The starting design is a 94-residue minibinder that lays its third, fourth and fifth helices against a mostly helical face of its target, a DNA-3-methyladenine glycosylase family protein from Pseudomonadota. Every structure and binding effect described here is computed, not measured.

Target sequence: MPAACTPWEALSWAVTGQQISVAAAVSLRRRLIAAAGQPVALHDGHADAPQQLWCMPEAAQVAQLSEDDLRAAGFSRGKTHTLRLLAQAVQSGELPLDDWAALPELPVAEIRERLLALKGIGPWTVNYMLLRGYGHLDGPLHGDVAVRRALARLLETESVDAAQTELWLRDFAPWRALVAAHLWASLSSTAF

Starting design: SEKERIENAASELVFLHRQGASQEELNEVLGEVFGDISDPTKNFKILIKKAKKEFKRLGEPKEQRISFLKKIFRFFAEVSAKNPETFLTQIFSQ

Folding the sequences together gives this model.
Amino acid sequence: MPAACTPWEALSWAVTGQQISVAAAVSLRRRLIAAAGQPVALHDGHADAPQQLWCMPEAAQVAQLSEDDLRAAGFSRGKTHTLRLLAQAVQSGELPLDDWAALPELPVAEIRERLLALKGIGPWTVNYMLLRGYGHLDGPLHGDVAVRRALARLLETESVDAAQTELWLRDFAPWRALVAAHLWASLSSTAF
Amino acid sequence: SEKERIENAASELVFLHRQGASQEELNEVLGEVFGDISDPTKNFKILIKKAKKEFKRLGEPKEQRISFLKKIFRFFAEVSAKNPETFLTQIFSQ
Repeated sequence: MPAACTPWEALSWAVTGQQISVAAAVSLRRRLIAAAGQPVALHDGHADAPQQLWCMPEAAQVAQLSEDDLRAAGFSRGKTHTLRLLAQAVQSGELPLDDWAALPELPVAEIRERLLALKGIGPWTVNYMLLRGYGHLDGPLHGDVAVRRALARLLETESVDAAQTELWLRDFAPWRALVAAHLWASLSSTAF
Repeated sequence: SEKERIENAASELVFLHRQGASQEELNEVLGEVFGDISDPTKNFKILIKKAKKEFKRLGEPKEQRISFLKKIFRFFAEVSAKNPETFLTQIFSQ
């Protein structure tokens, strides 16, 4: 999707954001972009208005960064290992993210299986990446803290756990990821 | 005005819901008011703000309000599903 990330950008952003606030993830991304040394506007070949700077550096750029470069940007050891593994797999073609996007039908089951087999990649990361990187509308996001908070607000209860969230989202198949995103957008605004 | 139309619809929808309207019956009214929806998330927020005020004014139990909000949310989510690129572009463009 044009305003959504490439599959690589969505995957790397999901890993960056694991277990931290959006504000902290944005800070990490800014430092990662600086370490990679190539702003998005220069990659387009245009000298005009800059693109949004929240896009992740390309897999090839991340693959060239050392462990020390990523640690200096503020990434944990676990995230550093995962990002380097993913970037190298994408660069080598072992993880064919773009080939999957080009298929007539997105091979969701294969993508899920291949990604879940990687250390540091859980169901939330896969479903978030499927939504943001491929536009897949039905990967449930019931483990997402922001989704659970939004649902708790809708239901006017103090908290909702992942199992309760999964059951609630089930009624919305085949659009469970879209509904999760809608909960974020509708009930996470500051004016509530 | 668009906001006034949405707020008037909120009052009608709350009344219908209190009378036992089904999802389909509420969807018919919503479809007439929001037939050319450009921003389902924004329109949802305007509608529920007014509707919550109506439920409070009428003294209705929490369960009625929550049931109503789920039905309204389902309508707007289904509208987003018809044009998912537009919706996802909006929410991910931060």

On binder helix 4, Phe73 sits among target Trp168, Phe172, His182 and Leu183. On helix 5, Phe87, Leu88, Ile91 and Phe92 cover a patch including target Leu131, Ala181 and Trp184, while helix 3 rests on target Ala185 and Ser186. Each trial modifies, and is compared with, the parent sequence, meaning the best design so far. Residues belong to the binder unless marked as the target's.

## Trial 1

With phenylalanine in place of Arg74 and proline in place of Leu88, predicted binding is sharply down. Position 74 trades a hydrogen bond to the target Asp171 backbone for contact with target Trp175. Pro88 leaves target Leu131, only grazing target Arg132, and the binder shifts. Proline may distort helix 5, though either change could be responsible.

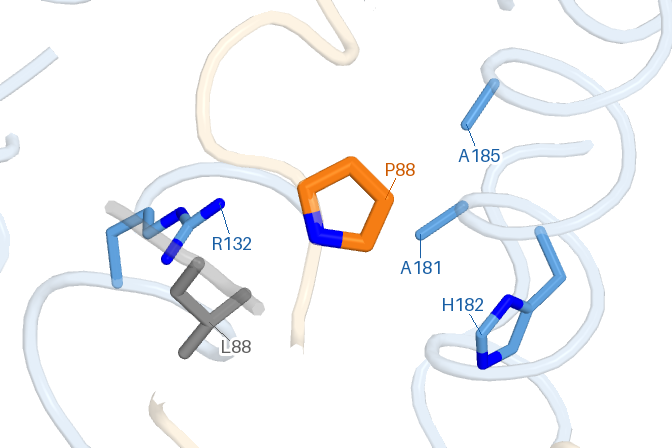
Proline in place of Leu88 near target Arg132 and Ala181, with the old binder laid onto the new pose (old side chain gray, new orange, target residues blue). Each close-up shows one of several predicted models, with close polar atoms joined by dashes; the text counts only contacts that most of the models share.

## Trial 2

Given isoleucine in place of Thr89 and glycine in place of Ser93, modelled affinity seems about the same. Thr89 only brushes target Met1 and Ala3, and neither Ser93 nor the new residues keep a lasting contact, so there is probably little to lose.

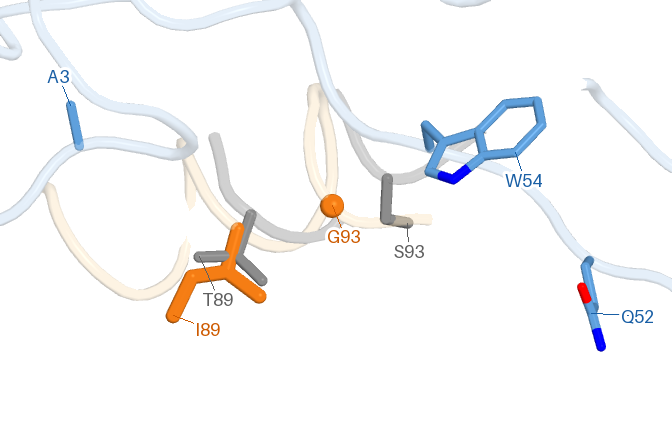
Isoleucine in place of Thr89 and glycine in place of Ser93, with target Ala3, Gln52 and Trp54.

## Trial 3

For phenylalanine in place of His17, lysine in place of Arg74 and phenylalanine in place of Ile91, the computed verdict is inconsequential. Position 17 lies outside the interface. Lys74 loses the bond to target Asp171, while Phe91 extends from target Ala181 to Trp184 and Ala185. Loss and gain may cancel.

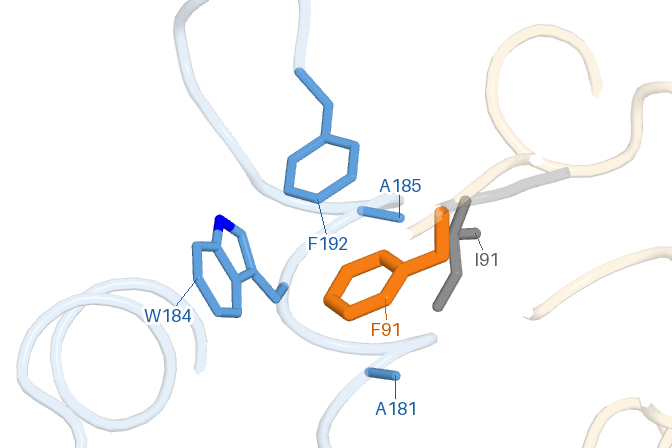
Phenylalanine in place of Ile91, with target Ala181, Trp184 and Ala185.

## Trial 4

Alanine in place of Pro84 is expected to leave binding about as is. Both small, nonpolar residues meet target Leu137. The hydrogen bond from Ser80 to target His182 and the contact of Phe87 with target Ala181 disappear at no evident cost.

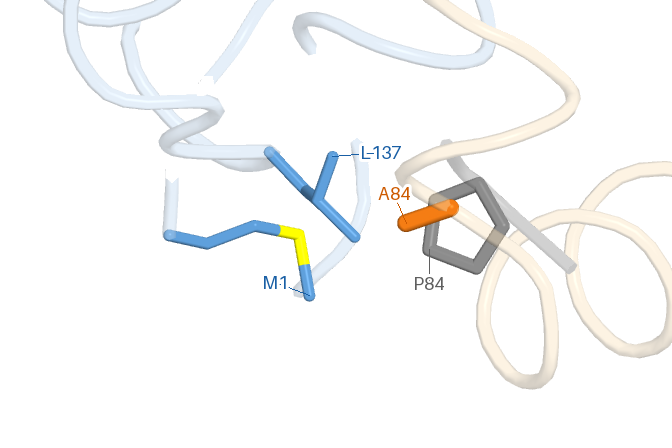
Alanine in place of Pro84, with target Met1 and Leu137.

## Trial 5

Once the binder has phenylalanine in place of Thr41 and tyrosine in place of both Ile66 and Phe92, the modelled interaction persists essentially unaltered. Phe41 still meets target Ala185. Tyr66 and Tyr92 add hydrogen bonds to the target backbone at Leu155 and Arg132 respectively, perhaps offset by position 92 leaving target Leu131 and Trp184.

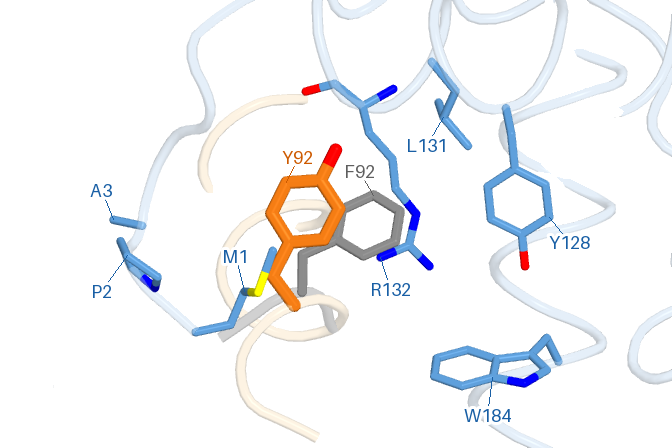
Tyrosine in place of Phe92, with target Leu131, Arg132 and Trp184.

## Trial 6

With methionine in place of Ala77, arginine in place of Phe87 and lysine in place of Ile91, predicted binding is down. Met77 reaches more of the target than alanine, including its Trp175 and His182. However, Arg87 abandons target Leu178, Ala181 and His182, Lys91 merely skims target Ala185, and the binder moves. Charges probably suit this largely nonpolar patch poorly.

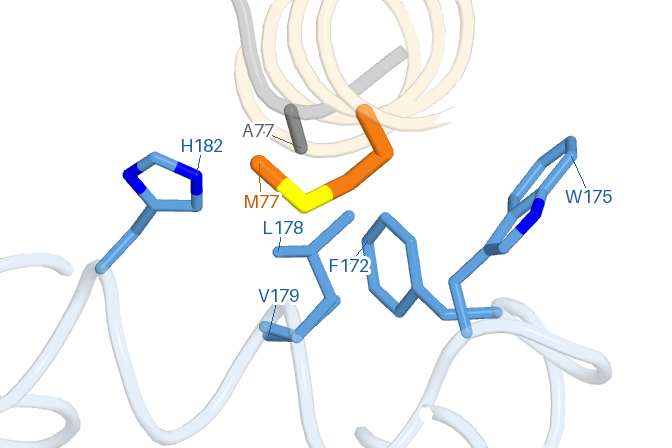
Methionine in place of Ala77, with target Trp175, Leu178, Val179 and His182.

## Trial 7

With threonine in place of Ser80, modelled affinity is higher. Threonine keeps the hydrogen bond to target His182 and now nestles against that residue instead of target Leu178. Its extra methyl group plausibly tightens the fit while preserving the hydroxyl. This variant replaces the starting design as the parent sequence.

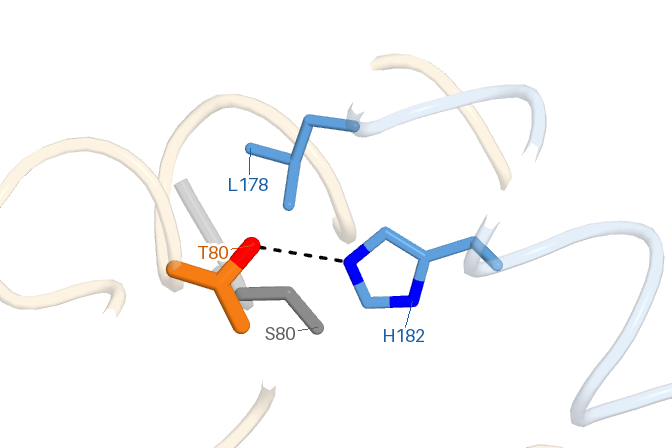
Threonine in place of Ser80, with target Leu178 and His182.

## Trial 8

For histidine in place of Arg74 and aspartate in place of Ile91, the computed verdict is strongly detrimental. His74 gains target Trp175 but loses the bond to target Asp171. Ile91 lies against target Trp184, Ala185 and Phe192 in the parent sequence, whereas Asp91 hydrogen-bonds to target Gln19 in a displaced pose. The cost of burying a carboxylate may contribute.

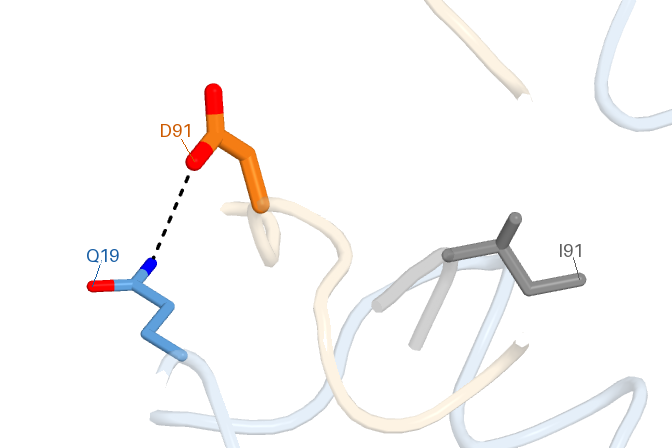
Aspartate in place of Ile91, with target Gln19 and the old binder laid onto the new pose.

## Trial 9

Valine in place of Ile91 and leucine in place of Phe92 are expected to improve binding. Both positions give up target Phe192. Val91 meets target Ala181 and Trp184, while Leu92 keeps target Tyr128, Leu131 and Arg132 and adds target Trp184. Gln94 also gains backbone hydrogen bonds to target Arg29 and Arg132. The smaller pair may seat the helix end better, and both changes are carried forward.

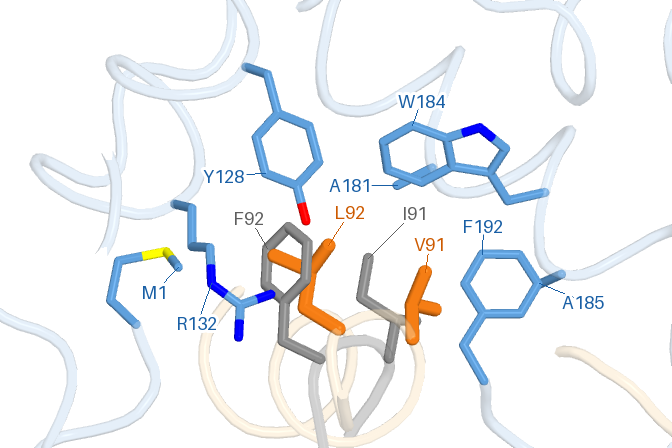
Valine in place of Ile91 and leucine in place of Phe92, with target Tyr128, Arg132, Ala181 and Trp184.

## Trial 10

Once glutamine stands in place of Lys45 and phenylalanine in place of Leu88, the modelled interaction weakens greatly. Position 45 moves its hydrogen bond from the backbone of target Ser188 to that of target Ser186. Phe88 keeps target Leu131 and adds target Pro2, Gly135 and Leu137, but the binder shifts, and Thr80, Pro84 and Phe87 each lose packing. The ring may be too bulky here.

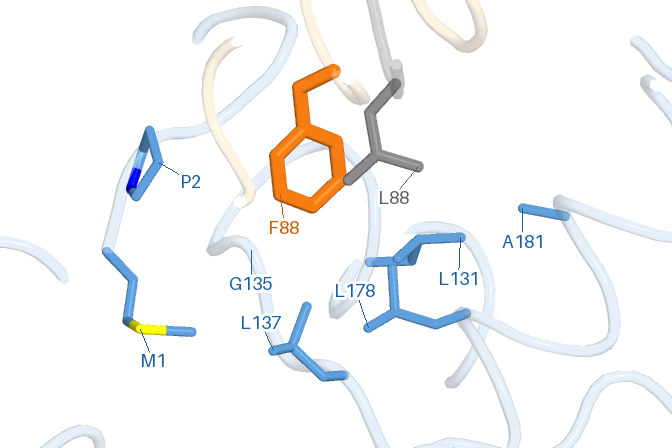
Phenylalanine in place of Leu88, with target Pro2, Leu131, Gly135 and Leu137.

## Trial 11

With aspartate in place of Thr41, predicted binding is flat. Contact with target Ala185 fades to a light touch, suggesting that it contributes little.

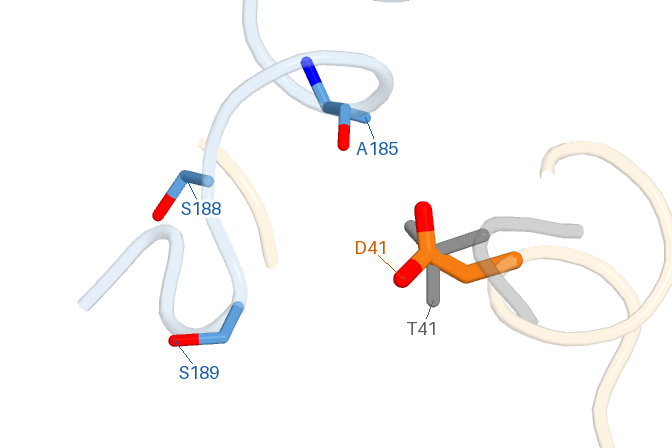
Aspartate in place of Thr41, with target Ala185, Ser188 and Ser189.

## Trial 12

Given leucine in place of Phe44, methionine in place of Phe76 and phenylalanine in place of Leu92, modelled affinity is higher. Leu44 and Met76 settle against target Ser186 and His182 respectively, which the old rings only graze in the parent sequence. Nonaromatic side chains may adapt better there. Phe92 keeps leucine's partners and adds a backbone hydrogen bond to target Arg132, while Gln94 loses its contacts. All three changes enter the parent sequence, their separate shares unknown.

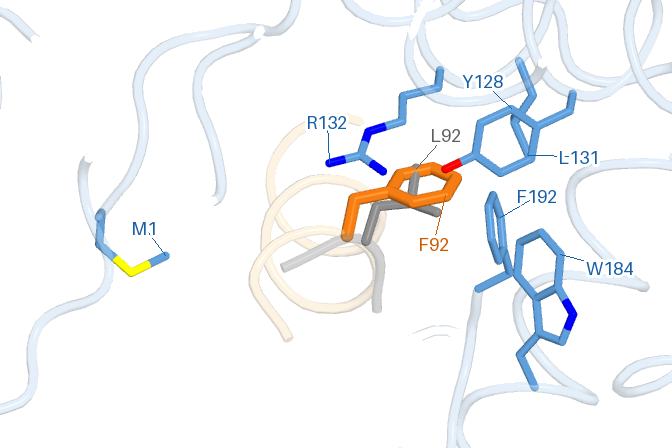
Phenylalanine in place of Leu92, with target Tyr128, Leu131, Arg132 and Trp184.

## Trial 13

For valine in place of Thr41, phenylalanine in place of Met76 and alanine in place of Thr80, the computed verdict is strongly detrimental. Positions 41 and 76 still meet target Ala185 and His182. Ala80 rests on target Leu178 and has no hydroxyl to bond with target His182, a plausible but not isolated cause.

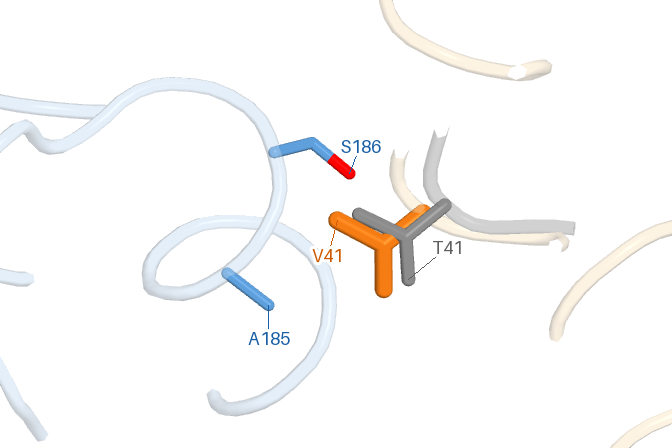
Valine in place of Thr41, with target Ala185 and Ser186.

## Trial 14

Phenylalanine in place of both Leu44 and Met76, with alanine in place of Pro84, is expected to weaken binding greatly. All three positions keep their partners, and Phe76 even adds a backbone hydrogen bond to target His182, so their own contacts do not explain the drop. Ile48 and Lys52 lose packing against target Leu154, which may reflect an indirect effect.

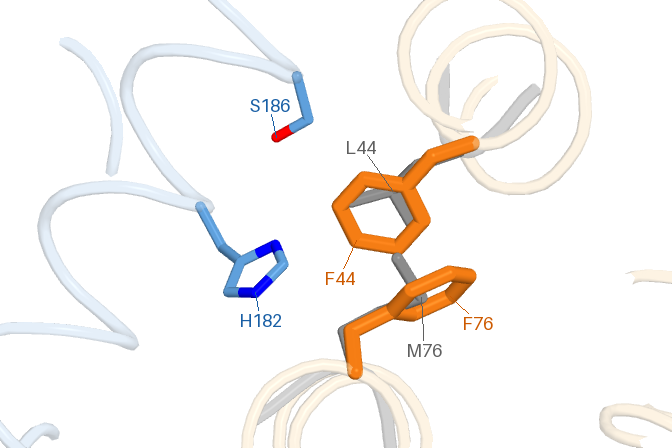
Phenylalanine in place of Leu44 and Met76, with target His182 and Ser186.

## Trial 15

Once the binder has phenylalanine in place of Leu47, lysine in place of Arg74 and proline in place of Ala81, the modelled interaction weakens severely. Position 47 stays off the target, Lys74 loses the bond to target Asp171, and Pro81 leaves target Trp175. Since Lys74 is tolerated in trial 3, proline disturbing helix 4 is a reasonable suspect, though unproven.

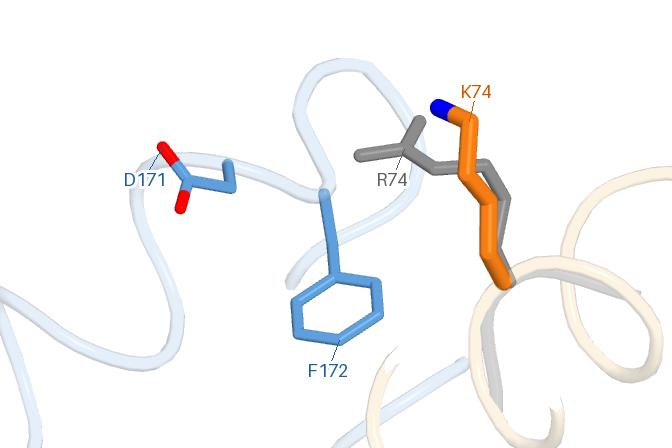
Lysine in place of Arg74, with target Asp171 and Phe172.

## What the predictions favor

The best design comes from trial 12 and is predicted to bind far better than the start. It carries Leu44, Met76, Thr80 and Val91, with position 92 back at phenylalanine.

Final design: SEKERIENAASELVFLHRQGASQEELNEVLGEVFGDISDPTKNLKILIKKAKKEFKRLGEPKEQRISFLKKIFRFMAEVTAKNPETFLTQVFSQ

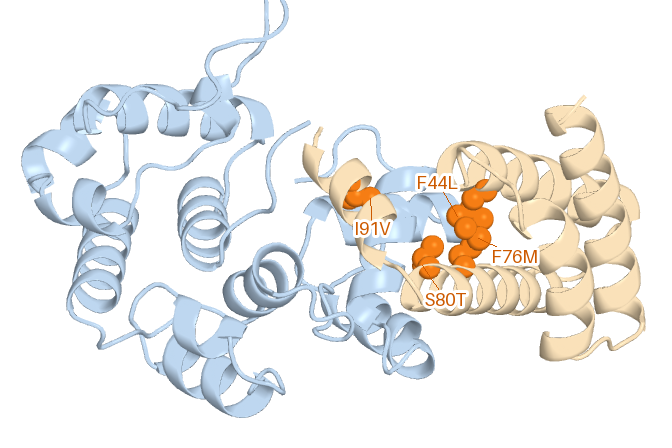
The final complex, with the target pale blue, the binder pale orange and side chains that differ from the start as orange spheres.

The predictions favor a nonpolar core of Phe73, Phe87, Leu88, Val91 and Phe92, edged by salt bridges from Arg65 and Lys70 to target Glu156 and Asp171, and by the Arg74 hydrogen bond. Positions 65, 70 and 73 are never varied, so their case rests on contacts alone. The clearest single preference is threonine at 80, which both bonds to and packs against target His182. Combined changes support methionine at 76, leucine at 44 and 88, and a hydrophobic side chain at 91, while positions 41, 89 and 93 appear tolerant. Also on the evidence of combined changes, the predictions disfavor charges at 87 and 91, alanine at 80, proline at 81 or 88, and a bulky ring at 88.